Designing a minibinder against citramalate synthase

The target is citramalate synthase from Gammaproteobacteria, possibly a single domain of it.

Target sequence: MARESRYEIETYLLHDIRVRAHRERAGDAWRVRVDVRRPNGEHCRRIEDDTPWPQAEQAVLEGFRLGRTLVNNGEC

Starting binder sequence: SVRAQARRYERRLEAYEDAIKDEKADLRSRRRQARRRARRAGRPGEAEAAAEAVEYSPGEQAELERLQRESRRLQRRYERFLRRHPGQ

All structures and binding effects described here come from computation, and none has been measured.

What happens when binder Glu63 changes to Val? This glutamate, in the third helix, rests against target Ser5 and Arg6 and hydrogen bonds to the backbone of Tyr7. The result is a large predicted loss, and the variant cannot be placed on the target with confidence. Valine is short, branched and unable to hydrogen bond through its side chain, so it probably suits this exposed stretch of strand poorly.

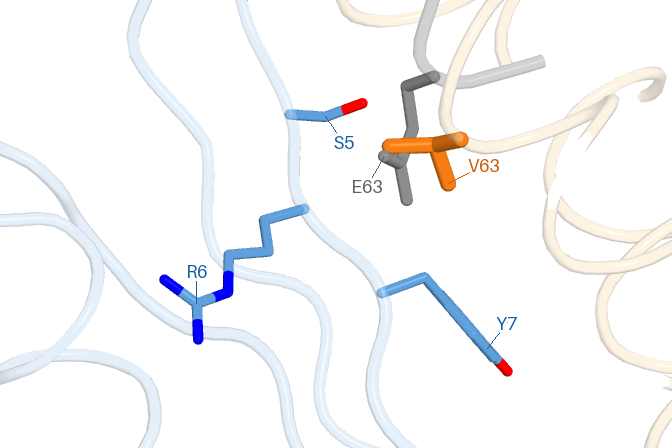
Binder Glu63 to Val beside target Ser5, Arg6 and Tyr7, with the old side chain gray, the new one orange and target residues blue. Only one of the repeated predictions is pictured each time, with dashes for its possible hydrogen bonds; the text counts only contacts that most of the models share.

How does the starting design respond to Arg30 to Lys together with Gly59 to Ser? Binder Arg30, in the first helix, lies against target Arg3 despite their shared charge, while Gly59 only grazes Arg3 and Glu4. Predicted affinity decreases sharply, and no reliable binding arrangement emerges. The original contacts do not explain why such modest substitutions cost so much.

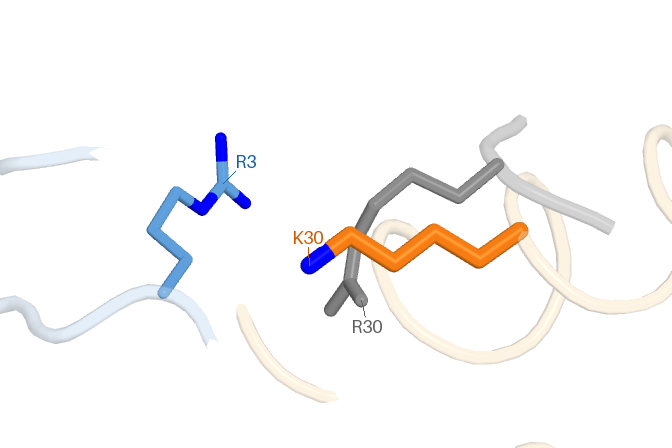
Binder Arg30 to Lys near target Arg3.

What about two aromatic substitutions, Asp22 to Trp and Arg30 to Tyr? Binder Asp22 forms a salt bridge with target Arg33, and Arg30 leans on Arg3. The pair is predicted to be very harmful. Trp22 settles against target Tyr7, Arg20 and Arg33, and Tyr30 still touches Arg3, while binder Asp26 switches its pairing from Arg3 to Arg20 and Arg33. The added packing may not repay the removal of an acid from this arginine-rich surface, though either substitution could be responsible.

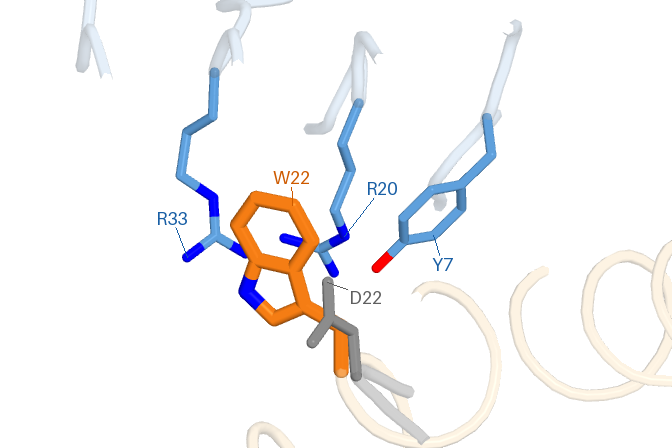
Binder Asp22 to Trp among target Tyr7, Arg20 and Arg33.

The next round combines Ser57 to Tyr with Leu67 to Ile: what follows? Ser57, in a binder loop, touches target Ala2 and Arg3 and hydrogen bonds to the Arg3 backbone. Leu67, in the third helix, rests on target Tyr7. A large loss is predicted, with no dependable model of the complex. Tyrosine may be too bulky for serine's close approach to the backbone, or isoleucine may meet the Tyr7 ring less well.

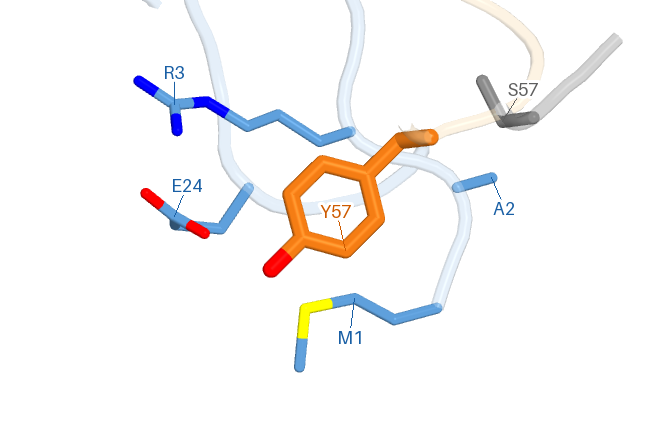
Binder Ser57 to Tyr near target Met1, Ala2, Arg3 and Glu24.

What is the effect of Asp22 to Phe with Gly59 to Arg? Binder Asp22 pairs with target Arg33, and Gly59 makes only glancing contact with Arg3 and Glu4. Again predicted affinity decreases steeply. Phe22 lies against target Arg20 and Arg33. Arg59 gains a salt bridge to target Glu4 but comes near the positive Arg23, and binder Glu60 loses its bridge to Arg3. Both aromatic variants at position 22 give up an acid, a plausible shared cause, although neither is tested alone.

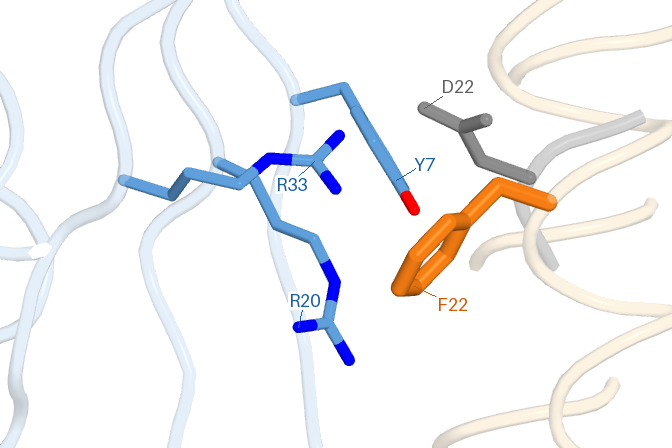
Binder Asp22 to Phe with target Tyr7, Arg20 and Arg33.

How do Ala15 to Val and Glu63 to Gln fare together? Binder Ala15, in the first helix, touches target Ile9 and Arg18, while Glu63 lies along Ser5 and Arg6 and bonds to the Tyr7 backbone. This is a predicted gain, and both substitutions enter the running best. Val15 keeps alanine's partners and also reaches target Asp16, and Gln63 rests on Arg6 and Tyr7. New salt bridges join binder Glu14 to target Arg37 and binder Asp22 to target Arg18, although Asp22 also approaches the negative Asp35. Valine may fill the space by Ile9 better, and glutamine retains the length and polarity that Val63 lacks, but the credit cannot be divided.

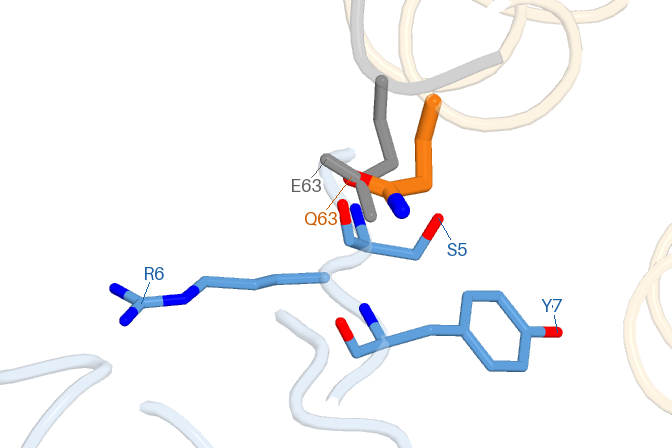
Binder Glu63 to Gln alongside target Ser5, Arg6 and Tyr7.

Starting from this running best, what do Ala19 to Trp and Arg66 to Phe do? Binder Ala19, in the first helix, sits against target Tyr7 and Arg18, and Arg66, in the third, hydrogen bonds to the Tyr7 backbone. They are predicted to be severely harmful, leaving the binder's position uncertain. Phenylalanine cannot supply arginine's side-chain hydrogen bond, and the rigid tryptophan ring may crowd the middle of the interface.

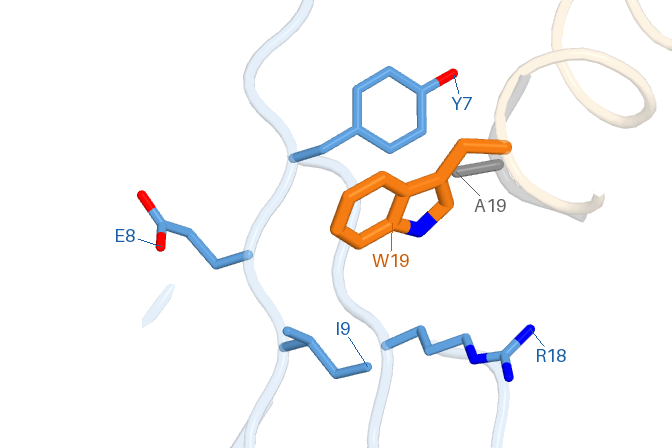
Binder Ala19 to Trp near target Tyr7, Glu8, Ile9 and Arg18.

And if Ala19 to Val is paired with Ser57 to Arg? The binder's alanine contacts target Tyr7 and Arg18, and its serine touches Arg3 and bonds to that residue's backbone. The predicted loss is large, with no trustworthy placement of the binder. Arg57 would bring a long positive side chain up to target Arg3, and valine's branch close to the helix backbone may fit badly at position 19. Either could account for the result.

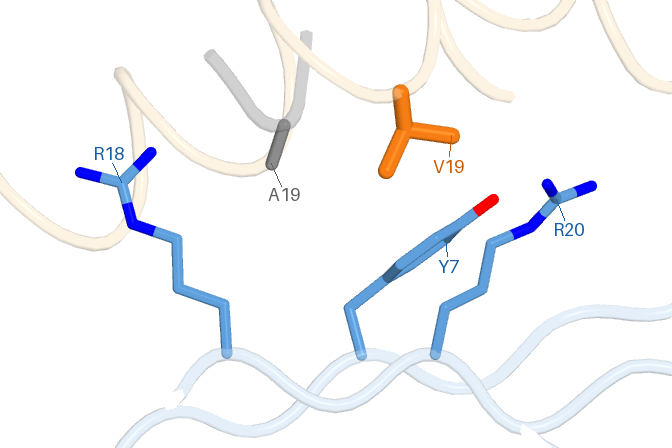
Binder Ala19 to Val with target Tyr7, Arg18 and Arg20.

What comes of Ala4 to Glu with Ala19 to Met? Binder Ala4, early in the first helix, has no lasting contact with the target, whereas Ala19 meets Tyr7 and Arg18. Predicted affinity increases, so the running best takes both substitutions. Glu4 likewise makes no steady contact, and Met19 keeps alanine's partners. Binder Asp18 now packs against target Arg18 and binder Glu23 gains a backbone hydrogen bond with Tyr7, while binder Tyr16 leaves Ile9. Flexible, unbranched methionine may fill this space in a way tryptophan and valine cannot, though an indirect contribution from Glu4 remains possible.

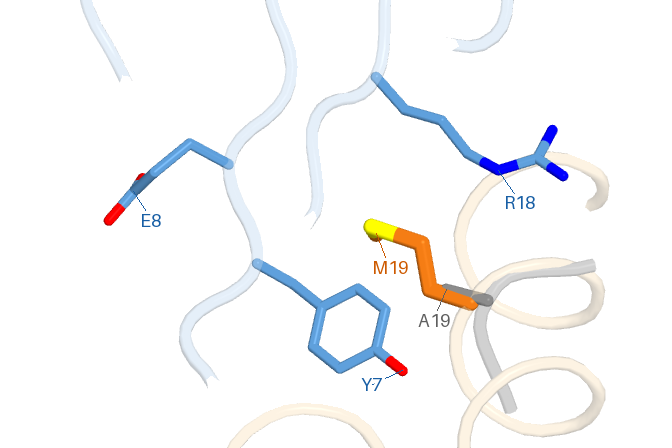
Binder Ala19 to Met beside target Tyr7, Glu8 and Arg18.

How does Arg12 to Tyr perform alone? This arginine in the binder's first helix lies on target Ile9 and hydrogen bonds to Thr11. It is predicted to be very harmful, and the modelled complex becomes unreliable. Arginine offers a flexible stem for packing and a polar tip for bonding, and a stiff ring probably cannot reach both partners in the same way.

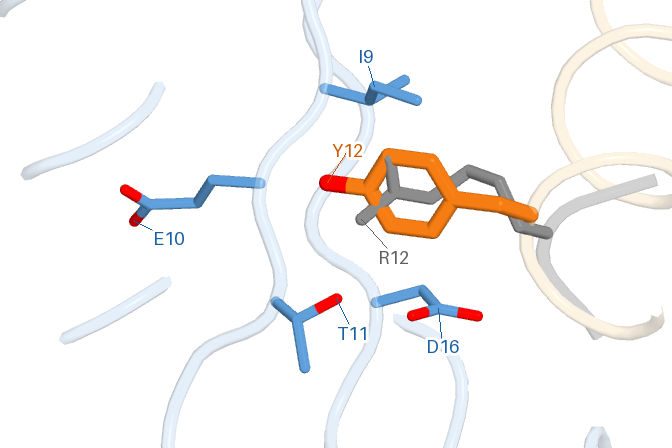
Binder Arg12 to Tyr near target Ile9, Glu10, Thr11 and Asp16.

What does Asp26 to Glu change? In the running best, this first-helix aspartate touches target Arg20 and forms salt bridges with Arg3 and Arg20. The substitution is predicted to be helpful and is carried forward. Glu26 keeps its hold on Arg20 and trades Arg3 for Arg33, while binder Glu60 loses contact with target Glu4. The extra carbon probably lets the acid span arginines on neighboring strands, which may be steadier partners than Arg3 in its terminal loop.

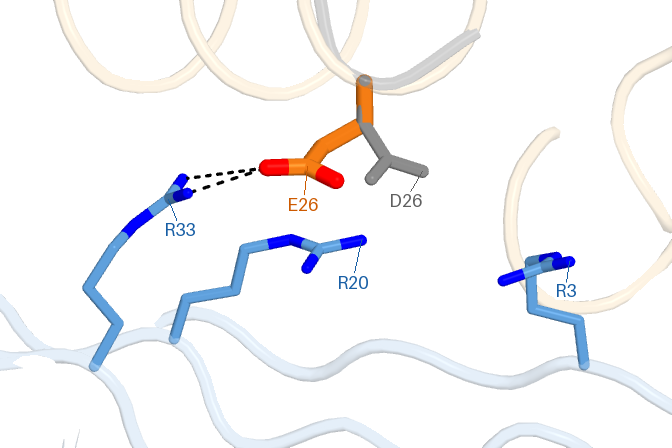
Binder Asp26 to Glu among target Arg3, Arg20 and Arg33.

What happens with Asp18 to Asn? Binder Asp18, also in the first helix, packs against target Arg18 and forms salt bridges with Arg18 and Arg37. Predicted affinity decreases greatly, and no convincing complex is found. Asparagine has nearly the same shape but no charge, which suggests that the negative charge is what matters here.

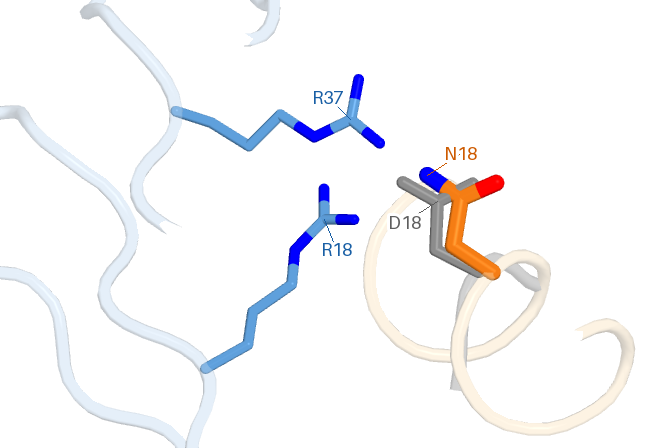
Binder Asp18 to Asn facing target Arg18 and Arg37.

What if two acids exchange lengths, through Asp22 to Glu and Glu26 to Asp? Binder Asp22 now touches target Tyr7 and pairs with Arg18, Arg33 and Arg46, close to Asp35. Glu26 bridges Arg20 and Arg33. The exchange is a predicted loss. Glu22 keeps the salt bridges but leaves Tyr7, Asp26 returns from Arg33 to Arg3, and binder Asp18 loses its hold on target Arg18. Undoing the earlier gain at position 26 probably explains some of this, so the effect of Glu22 itself is unclear.

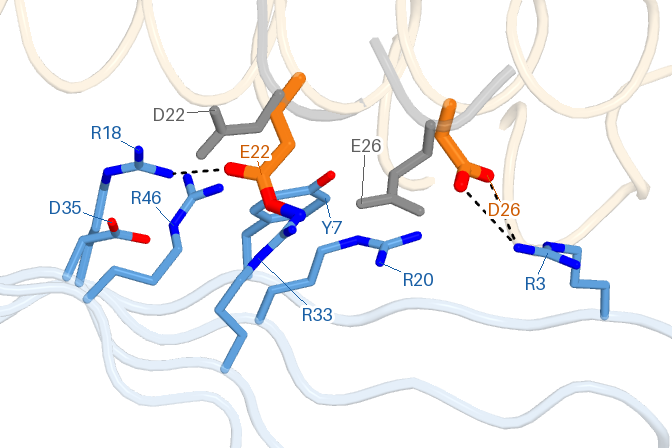
Binder Asp22 to Glu and Glu26 to Asp with target Arg3, Tyr7, Arg18, Arg20, Arg33, Asp35 and Arg46.

How does the running best respond to Met19 to Trp with Ser57 to Gln? Binder Met19 lies against target Tyr7 and Arg18, and Ser57 contacts Arg3 and its backbone. A large predicted loss follows, with the binding arrangement unresolved. Tryptophan at 19 and larger residues at 57 have each appeared in earlier losses, so crowding is plausible at either site, but neither is isolated.

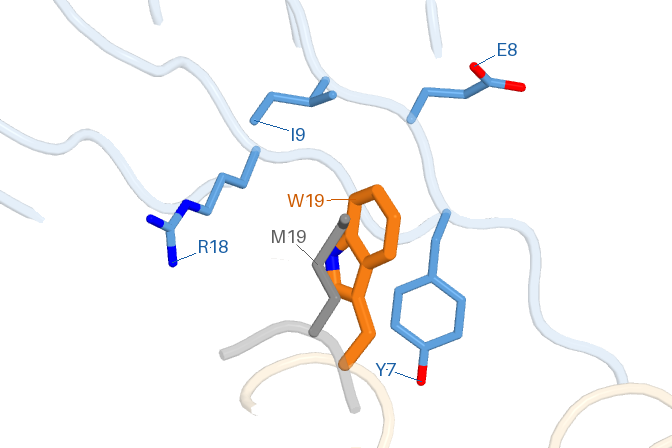
Binder Met19 to Trp near target Tyr7, Glu8, Ile9 and Arg18.

What results from Met19 to Lys and Glu23 to Leu? Binder Met19 contacts target Tyr7 and Arg18. Glu23, a helical turn away, rests on Tyr7, hydrogen bonds to Ser5 and Tyr7, and pairs with Arg20. Together the substitutions are predicted to be highly harmful, and the binder has no well-defined position. Leucine cannot make those polar side-chain interactions, and lysine would put positive charge beside target Arg18, so both may contribute.

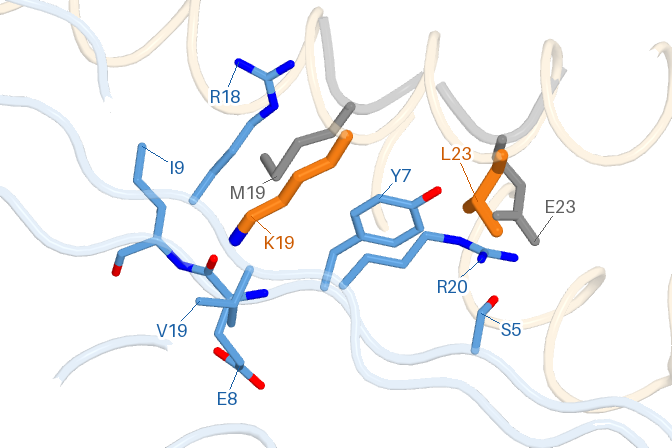
Binder Glu23 to Leu and Met19 to Lys, overlaid on the earlier design's pose, with target Ser5, Tyr7, Glu8, Ile9, Arg18, Val19 and Arg20.

What is the effect of Glu26 to Gln? The binder's glutamate lies against target Arg20 and forms salt bridges with Arg20 and Arg33. Predicted affinity decreases. Gln26 still touches Arg20 but makes neither bridge, and binder Asp18 and Asp22 both lose their ionic pairing with target Arg18, despite new hydrogen bonds elsewhere. Taken with the aspartate result, this suggests that position 26 benefits from both length and charge.

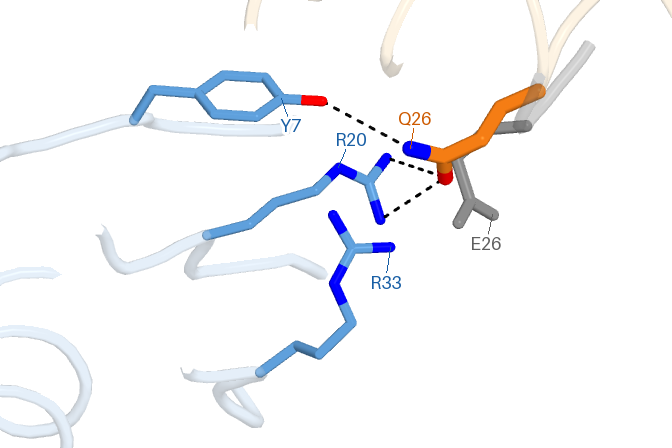
Binder Glu26 to Gln near target Tyr7, Arg20 and Arg33.

The best design overall carries Ala4 to Glu, Ala15 to Val, Ala19 to Met, Asp26 to Glu and Glu63 to Gln. Its predicted gain over the start is large, and its interface is modelled with confidence.

Final binder sequence: SVREQARRYERRLEVYEDMIKDEKAELRSRRRQARRRARRAGRPGEAEAAAEAVEYSPGEQAQLERLQRESRRLQRRYERFLRRHPGQ

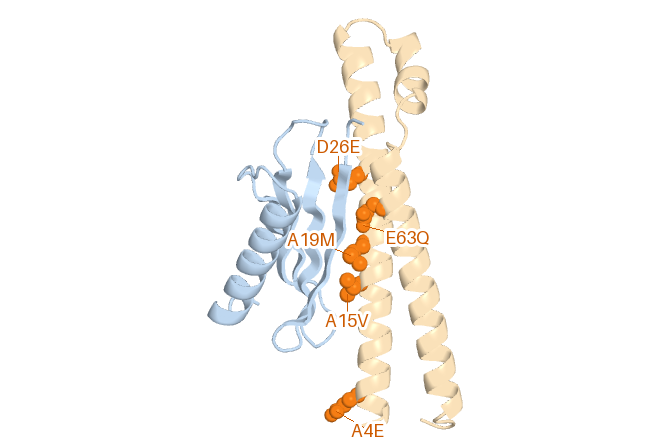
The final complex, with the target pale blue, the binder pale orange and side chains that differ from the start as orange spheres.

Against this target, the predictions favor a row of acids on the binder's first helix, facing target Arg18, Arg20, Arg33, Arg37 and Arg46. The clearest evidence supports Asp18 and the longer Glu26, with Glu14, Asp22 and Glu23 completing the row. Beside them, the favored design places moderately sized nonpolar side chains, Val15 and Met19, against target Ile9, Tyr7 and Arg18, with Leu67 also on Tyr7, although support for these choices comes from paired substitutions.

Around the edges, the predictions favor keeping binder Arg12 at target Ile9 and Thr11, long polar Gln63 and Arg66 along the Tyr7 backbone, and small Ser57 with Glu60 and Arg30 at Arg3. They weigh against neutralizing the acids at 18 and 26, valine at 63 and tyrosine at 12. Less certainly, they also discourage aromatic rings at 19 or 22 and larger side chains at 57 or 59.